# Editing a nanobody against a bacterial DUF4242 protein

The target is a bacterial DUF4242 domain-containing protein, and the sequence used here may be just one domain of it. The site spans a helix and neighboring strands, where charged side chains lie among hydrophobic ones.

Target sequence: MPKFLTFHCEPEKTWEKLEEAYKQLAKETTAVWIRTYYQREKGRRICEWDAPSEESIIVIFKRMCITWEEILSVEEILPMRWR

Starting nanobody (VHH): QVQLVESGGGLAKPGGSLRLSCVATGTIVSKNIVGWYRQAPGKDRELVAEIFSDGYIIYADSVKGRFTISRDDAKNAVYLQMSDLKSEDTAVYYCNIERLPRKGGRIRAIDYWGQGTRVTVSS

Co-folded model of the target and the binder:
């Protein structure tokens, strides 16, 4: 399944709103949220997804009123390959 | 070179109907996320309805059951059938095409907007 990183900057969004969103994101099955890296002081997030397409992720963002800046199509390179 | 021409706005009474049309040139409607946004005076622009390239449709809660979005691939057009109109539907309605160009594995949305068509619902 293709892997994507999504980039967000929502400095005015509270933790309570983010936690509510995460609870719903965890239930999605078509585009699977893997993890989020959160830079709290600037309200920036990088979310990792396994999904069939970027549109499948954008559907979720639109349903949940999540804004996004950029999506990268990526591949994962793990050090376990050489161990 | 993307151009969007909206039509079909106007004055309606509560409970009435209007059909908005948007014809696109310079891009293919069926290959993009396409839809309608609206902006009432003093408010932020808000999503009304969208069709994704695979045919999936999203409606704002405020219009579900009253509005129907559709597209005509042969005419390269998108439509909004508005029924059971209410005063709170008064706004300028904008056709939107959202392209997702892939450049080196990077995707940033590019939005194209029409000039807008005014819908007024008053008794």
């Amino acid at each position: 399944m293709p892997k994507f990183l999504t980039f967000h900057c929502e400095p005015e969004k509270t933790w309570e709103k983010l936690e509510e969103a995460y609870k719903q994101l965890a239930k999605e099955t078509t585009a699977v949220w893997i993890r989020t890296y959160y830079q709290r002081e600037k309200g920036r997030r990088i979310c990792e997804w396994d999904a069939p397409s970027e549109e499948s992720i954008i559907v979720i963002f639109k349903r949940m009123c999540i804004t996004w800046e950029e999506i990268l199509s990526v591949e994962e390179i793990l050090p376990m390959r050489w161990r | 070179q993307v151009q969007l021409v909206e039509s079909g706005g106007g004055l309606a009474k509560p409970g009435g109907s209007l059909r908005l049309s948007c014809v696109a040139t310079g891009t293919i409607v069926s290959k993009n996320i396409v839809g309608w946004y609206r902006q009432a005076p003093g408010k932020d622009r808000e999503l009304v309805a969208e069709i994704f390239s695979d045919g999936y449709i999203i409606y704002a809660d405020s219009v579900k059951g009253r509005f129907t979005i559709s597209r005509d691939d042969a005419k390269n057009a998108v439509y909004l059938q508005m029924s059971d109109l209410k005063s709170e539907d008064t706004a300028v309605y904008y056709c939107n095409i959202e392209r997702l160009p892939r450049k080196g594995g990077r995707i940033r949305a590019i939005d194209y907007w029409g000039q807008g068509t005014r819908v007024t619902v008053s008794s």

All structures here are computed, and the binding effects drawn from them are estimates that no experiment has checked. Numbering runs sequentially along each chain and follows no antibody scheme. Every edit is to the binder, and each mutant is compared with the parent sequence, the best design up to that point.

## I107→Y

Problem: Binder I107, in CDR3, rests against target E54 and I71 and forms a backbone hydrogen bond with I71. What does tyrosine do here?

Solution: The mutant is predicted to bind far worse and is dropped. It cannot be placed reliably on the target, so its contacts are unknown. The aromatic ring may be too bulky for the space between helix and strand.

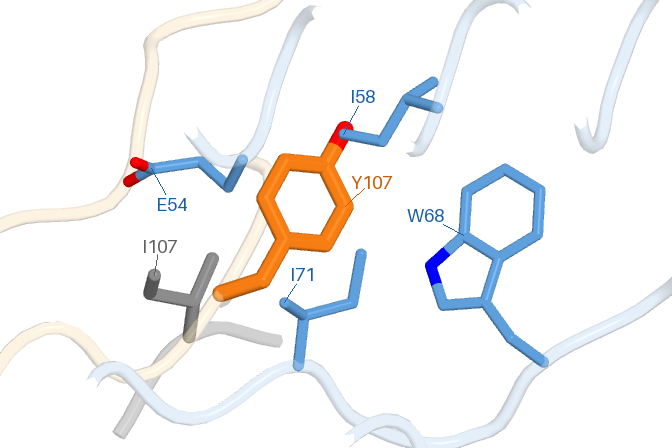
I107→Y, with the old side chain in gray, the new one in orange and target E54, I58, W68 and I71 in blue. Dashes in these pictures mark polar contacts in a single prediction; a bond that most other predictions lack is treated as absent in the text.

## S53→D

Problem: Binder S53, in CDR2, hydrogen-bonds to E55 on the target helix. How does aspartate compare?

Solution: It scores far below the parent sequence, so serine stays. No dependable binding geometry emerges. Plausibly, trading a hydroxyl for a carboxylate removes a hydrogen-bond donor and repels target E55.

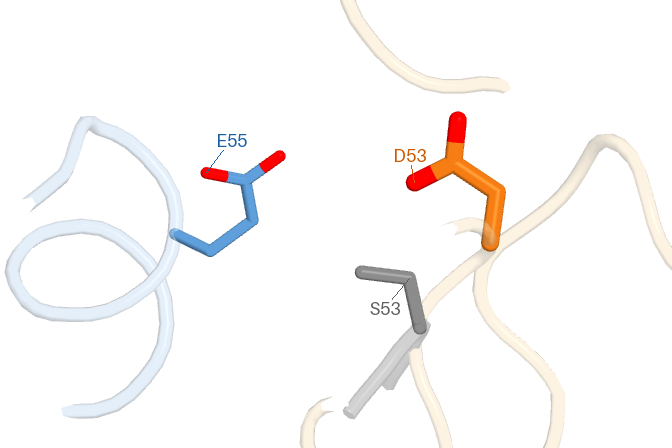
S53→D beside target E55.

## E98→L + R106→K

Problem: In CDR3, binder E98 forms a salt bridge with target K62, while binder R106 lies along target E70 and L72 and pairs with the charge of E70. What follows from leucine at 98 and lysine at 106?

Solution: The pair is expected to hurt binding greatly, and neither edit is kept. The modelled arrangement is uncertain. Leucine cannot form a salt bridge, and lysine lacks arginine's broad, flat tip, but the two effects cannot be separated.

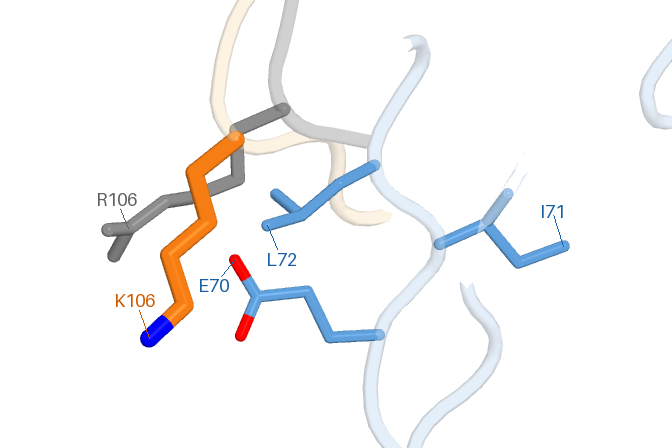
R106→K, laid onto the earlier design's pose, with target E70, I71 and L72.

## G105→Y

Problem: The backbone of binder G105, in CDR3, hydrogen-bonds to that of target S73. What happens when it gains a tyrosine side chain?

Solution: The edit is predicted to impair binding severely, and glycine remains. There is no trustworthy model of the new contacts. The loop may need glycine's small size or backbone freedom to meet the target strand.

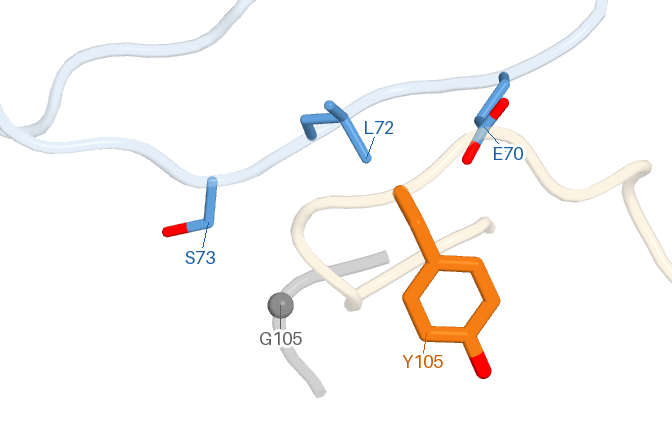
G105→Y, superimposed on the earlier design's pose, with target E70, L72 and S73.

## I107→L

Problem: Binder I107 sits against target E54 and I71. How does its isomer leucine fare?

Solution: The mutant scores far below the parent sequence and is set aside. Its position on the target is unresolved. Since size and hydrophobicity hardly change, isoleucine's branch next to the backbone may matter, a shape that suits extended strands.

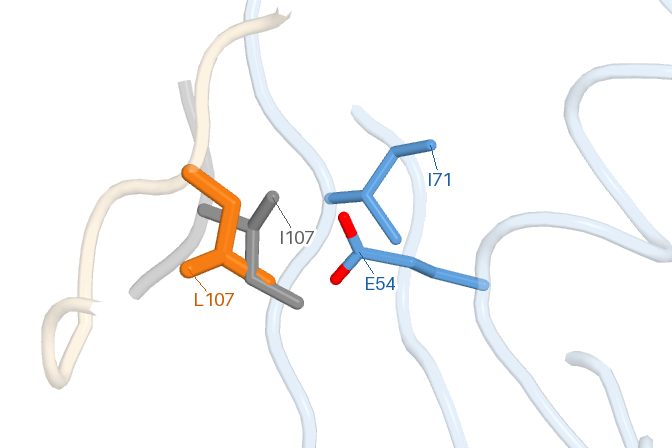
I107→L with target E54 and I71.

## D54→L

Problem: Binder D54, in CDR2, holds its negative charge near target E55. What is the effect of leucine?

Solution: The edit is predicted to improve binding and joins the parent sequence. Binder L54 lies against target E55 and makes a backbone hydrogen bond with it, while binder Y56 gains contact with target S56. The added packing may explain the gain, with relief of repulsion a possible contributor.

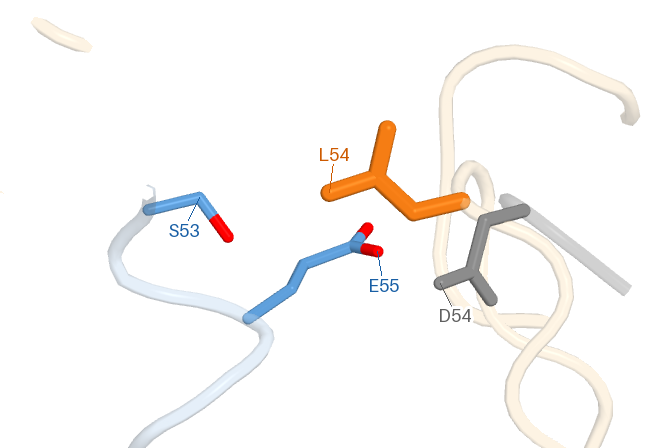
D54→L with target S53 and E55.

## P101→L

Problem: Binder P101, in CDR3, has no lasting contact with the target. What does leucine change?

Solution: The mutant is predicted to bind better and is carried forward. Binder L101 makes no consistent contact either, and binder F52 loses touch with target K62, so the contacts do not explain the gain. Removing proline may let the loop settle more comfortably.

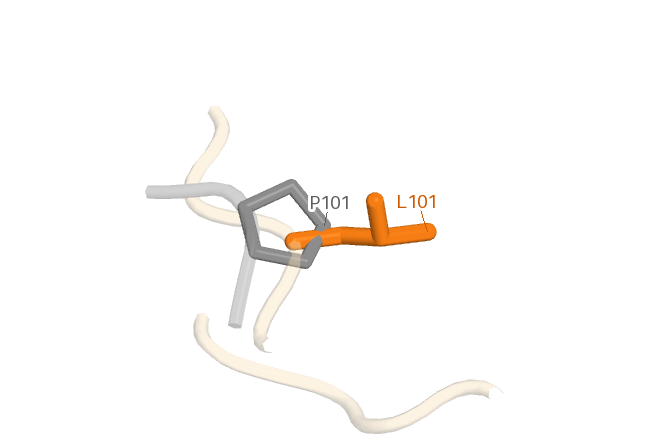
P101→L, with no target residue near enough to draw.

## L54→E + R102→K

Problem: Binder L54 touches target E55, and binder R102, in CDR3, forms a salt bridge with target E54. How do glutamate at 54 and lysine at 102 perform together?

Solution: The mutant scores above the parent sequence and replaces it. Binder E54 keeps the packing and backbone hydrogen bond with target E55 and adds a hydrogen bond to target S53, although like charges are close again. Binder K102 retains the salt bridge and also nestles against target E54.

Either edit could be responsible. Leucine and glutamate at 54 both make contacts that aspartate lacks, which suggests that packing matters more than charge there.

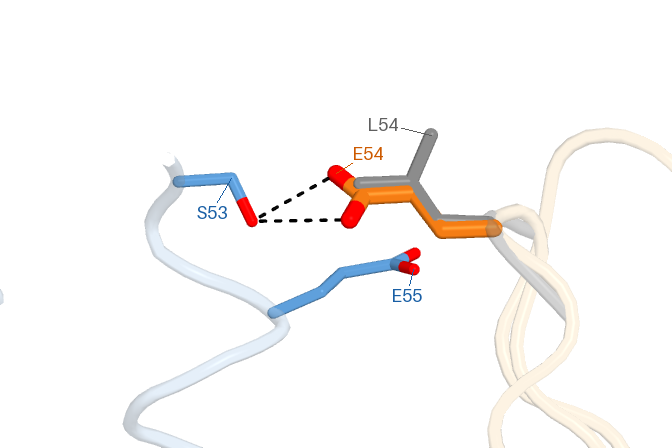
L54→E with target S53 and E55.

## I58→D

Problem: Binder I58, in CDR2, now lies across V59, K62 and R63 of the target helix. What does aspartate do in its place?

Solution: It is expected to hurt binding, so isoleucine stays. Binder D58 forms a salt bridge with target R63, and binder S53 gains a hydrogen bond to target E55. However, the isoleucine's packing disappears, and binder Y56 loses contact with target V59. An exposed charge pair probably cannot repay the loss of hydrophobic cover.

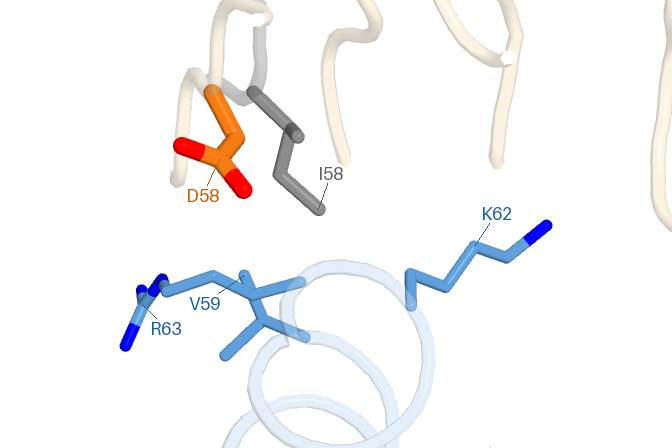
I58→D with target V59, K62 and R63.

## R106→G

Problem: Binder R106 stretches over target E70 and L72, forming a salt bridge with E70. How does glycine compare?

Solution: The mutant is predicted to bind worse and is not kept. Binder G106 only grazes target E70, I71 and L72, though binder S53 picks up a hydrogen bond to target E55. Arginine likely contributes both its charge and its broad contact with the strand.

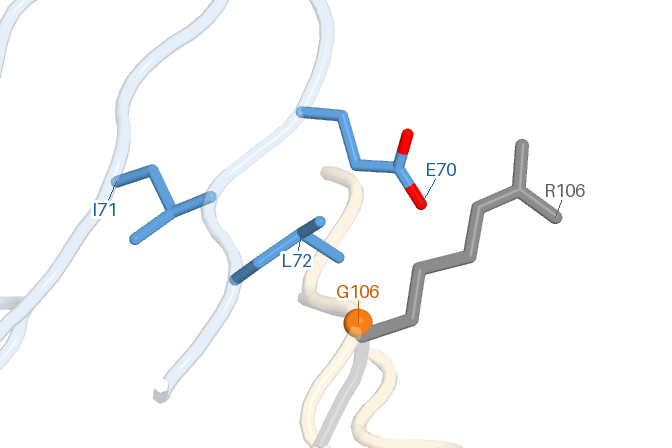
R106→G with target E70, I71 and L72.

## E54→L + K102→P

Problem: Binder E54 engages target S53 and E55, while binder K102 forms a salt bridge with target E54. What comes of leucine at 54 with proline at 102?

Solution: The pair scores far below the parent sequence and is discarded. Binder L54 still contacts target E55 but lacks the bond to target S53. Binder P102 makes no stable contact, while binder F52 regains target K62. Because leucine at 54 is tolerated in earlier mutants, proline is the likelier cause, perhaps through the lost salt bridge or a constrained loop.

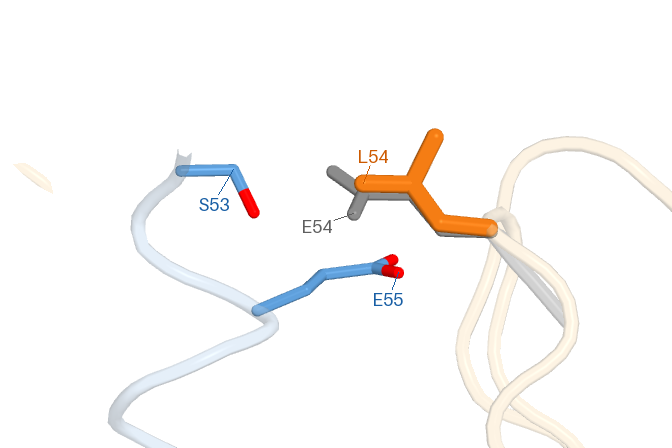
Binder E54→L with target S53 and E55.

## I107→E

Problem: Binder I107 touches target E54 and pairs with the backbone of target I71. What happens with glutamate?

Solution: The edit is predicted to impair binding greatly and is rejected. The binder shifts: its E107, close to the like charge of target E54, contacts and hydrogen-bonds to target W68 and pairs with the backbone of target E69 instead. Binder Y37 and E50 lose contacts with target K62, and binder L100 leaves W68. New contacts from binder F52 and I57 apparently cannot offset an acid in this partly hydrophobic, partly acidic spot.

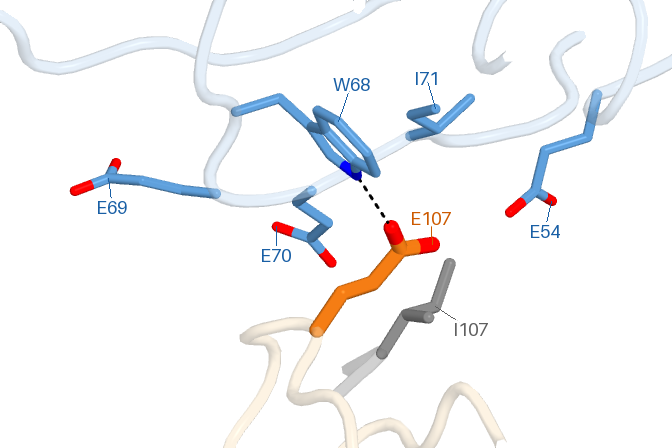
I107→E, with the old binder laid onto the new pose, near target E54, W68, E69, E70 and I71.

## I107→L on the current parent sequence

Problem: Binder I107 still meets target E54 and I71, but the binder now carries E54, L101 and K102. How does leucine fare in this setting?

Solution: The mutant is predicted to bind worse, so isoleucine is retained. Binder L107 keeps the same partners and the backbone hydrogen bond, leaving no lost contact to explain the drop. The penalty is milder than in the starting design, perhaps because the rest of the interface now better tolerates an imperfect shape.

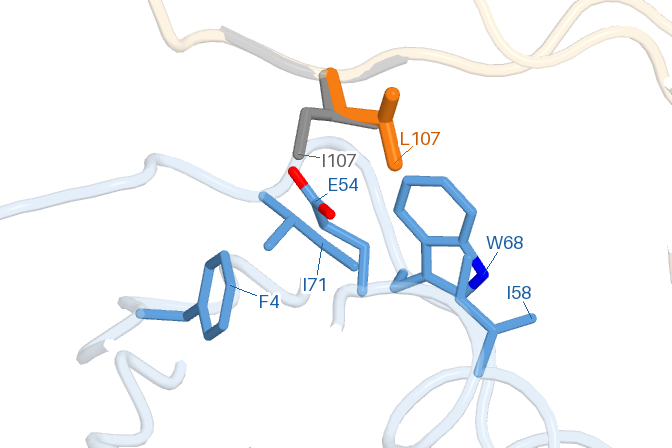
I107→L among target F4, E54, I58, W68 and I71.

## I107→G

Problem: The side chain of binder I107 lies against target E54 and I71. What results when glycine removes it?

Solution: The mutant scores far below the parent sequence and is dropped. Binder G107 merely brushes target W68, E69 and E70. The backbone bonds to target I71 and S73 vanish, as do the contacts of binder Y37 with target K62 and binder L100 with W68, although binder F52 and I57 gain contacts on the helix. Isoleucine probably holds CDR3 in register with the strand.

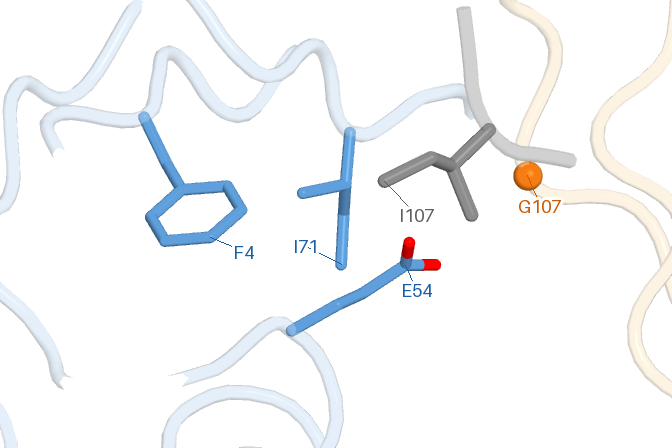
I107→G with target F4, E54 and I71.

## L101→D + K102→P

Problem: Binder L101 has no regular partner on the target, while binder K102 pairs with target E54. What do aspartate at 101 and proline at 102 bring?

Solution: Together they are expected to hurt binding greatly, and both are left out. Neither new residue keeps a target contact, and binder G105 loses its backbone bond to target S73, though binder F52 and L100 gain contacts with target K62 and E54, respectively. The lost salt bridge and a distorted loop are plausible causes, but proline at 102 is never tested alone.

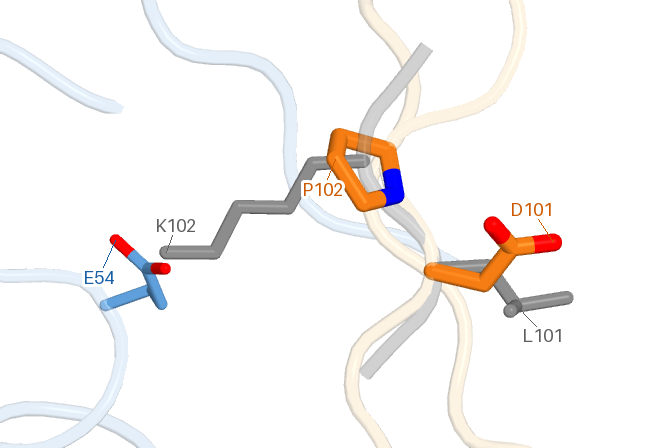
L101→D + K102→P with target E54.

## Y56→F

Problem: Binder Y56, in CDR2, covers target E55, S56 and V59. What is the effect of removing its hydroxyl?

Solution: The mutant scores about level with the parent sequence, which stays in place. Binder F56 touches the same residues, and binder S53 gains a hydrogen bond to target E55. The ring seems to supply what matters here.

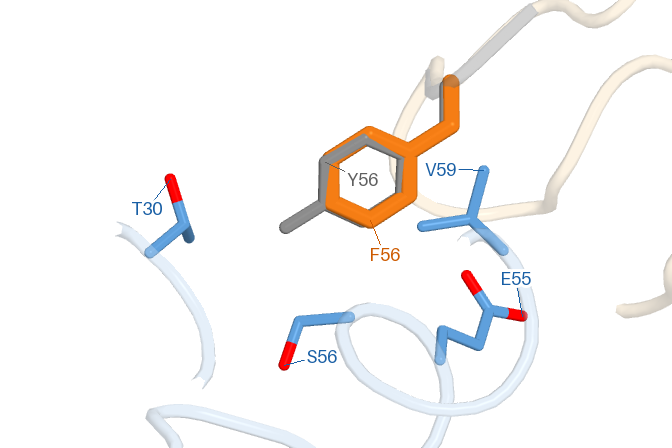
Y56→F with target T30, E55, S56 and V59.

## The final design

The best design comes from the L54→E + R102→K mutant. Relative to the starting nanobody it carries D54→E + P101→L + R102→K, and it is predicted to bind far better, with a confidently modelled interface.

Final sequence: QVQLVESGGGLAKPGGSLRLSCVATGTIVSKNIVGWYRQAPGKDRELVAEIFSEGYIIYADSVKGRFTISRDDAKNAVYLQMSDLKSEDTAVYYCNIERLLKKGGRIRAIDYWGQGTRVTVSS

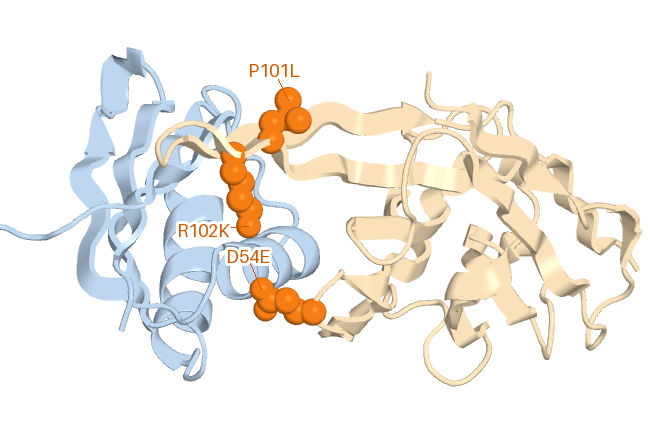
The whole final complex, with the target in pale blue, the binder in pale orange and the side chains that differ from the start as orange spheres.

## What this target wants from a binder

Along the target strand, the predictions favor a CDR3 that pairs backbone to backbone with target I71 and S73. Binder position 107 prefers isoleucine over aromatic, acidic or absent side chains, and even over leucine. Beside it, glycine suits 105, and arginine at 106 supplies length and positive charge for target E70.

On the helix, they favor hydrophobic cover for target V59, from binder I58 and an aromatic ring at 56. Near target E55, binder position 53 prefers serine to aspartate, and 54 does well with leucine or glutamate, both able to pack there. The best model also places a positive residue at 102 opposite target E54, with leucine preferred to proline at 101. Binder Y37, E50 and E98 surround target K62 with polar and acidic groups, though none is tested alone.

The predictions argue against replacing binder I107, putting a bulky ring at 105, stripping the side chain from 106, placing aspartate at 53, 54 or 58, and using combinations that put leucine at 98 or proline at 102.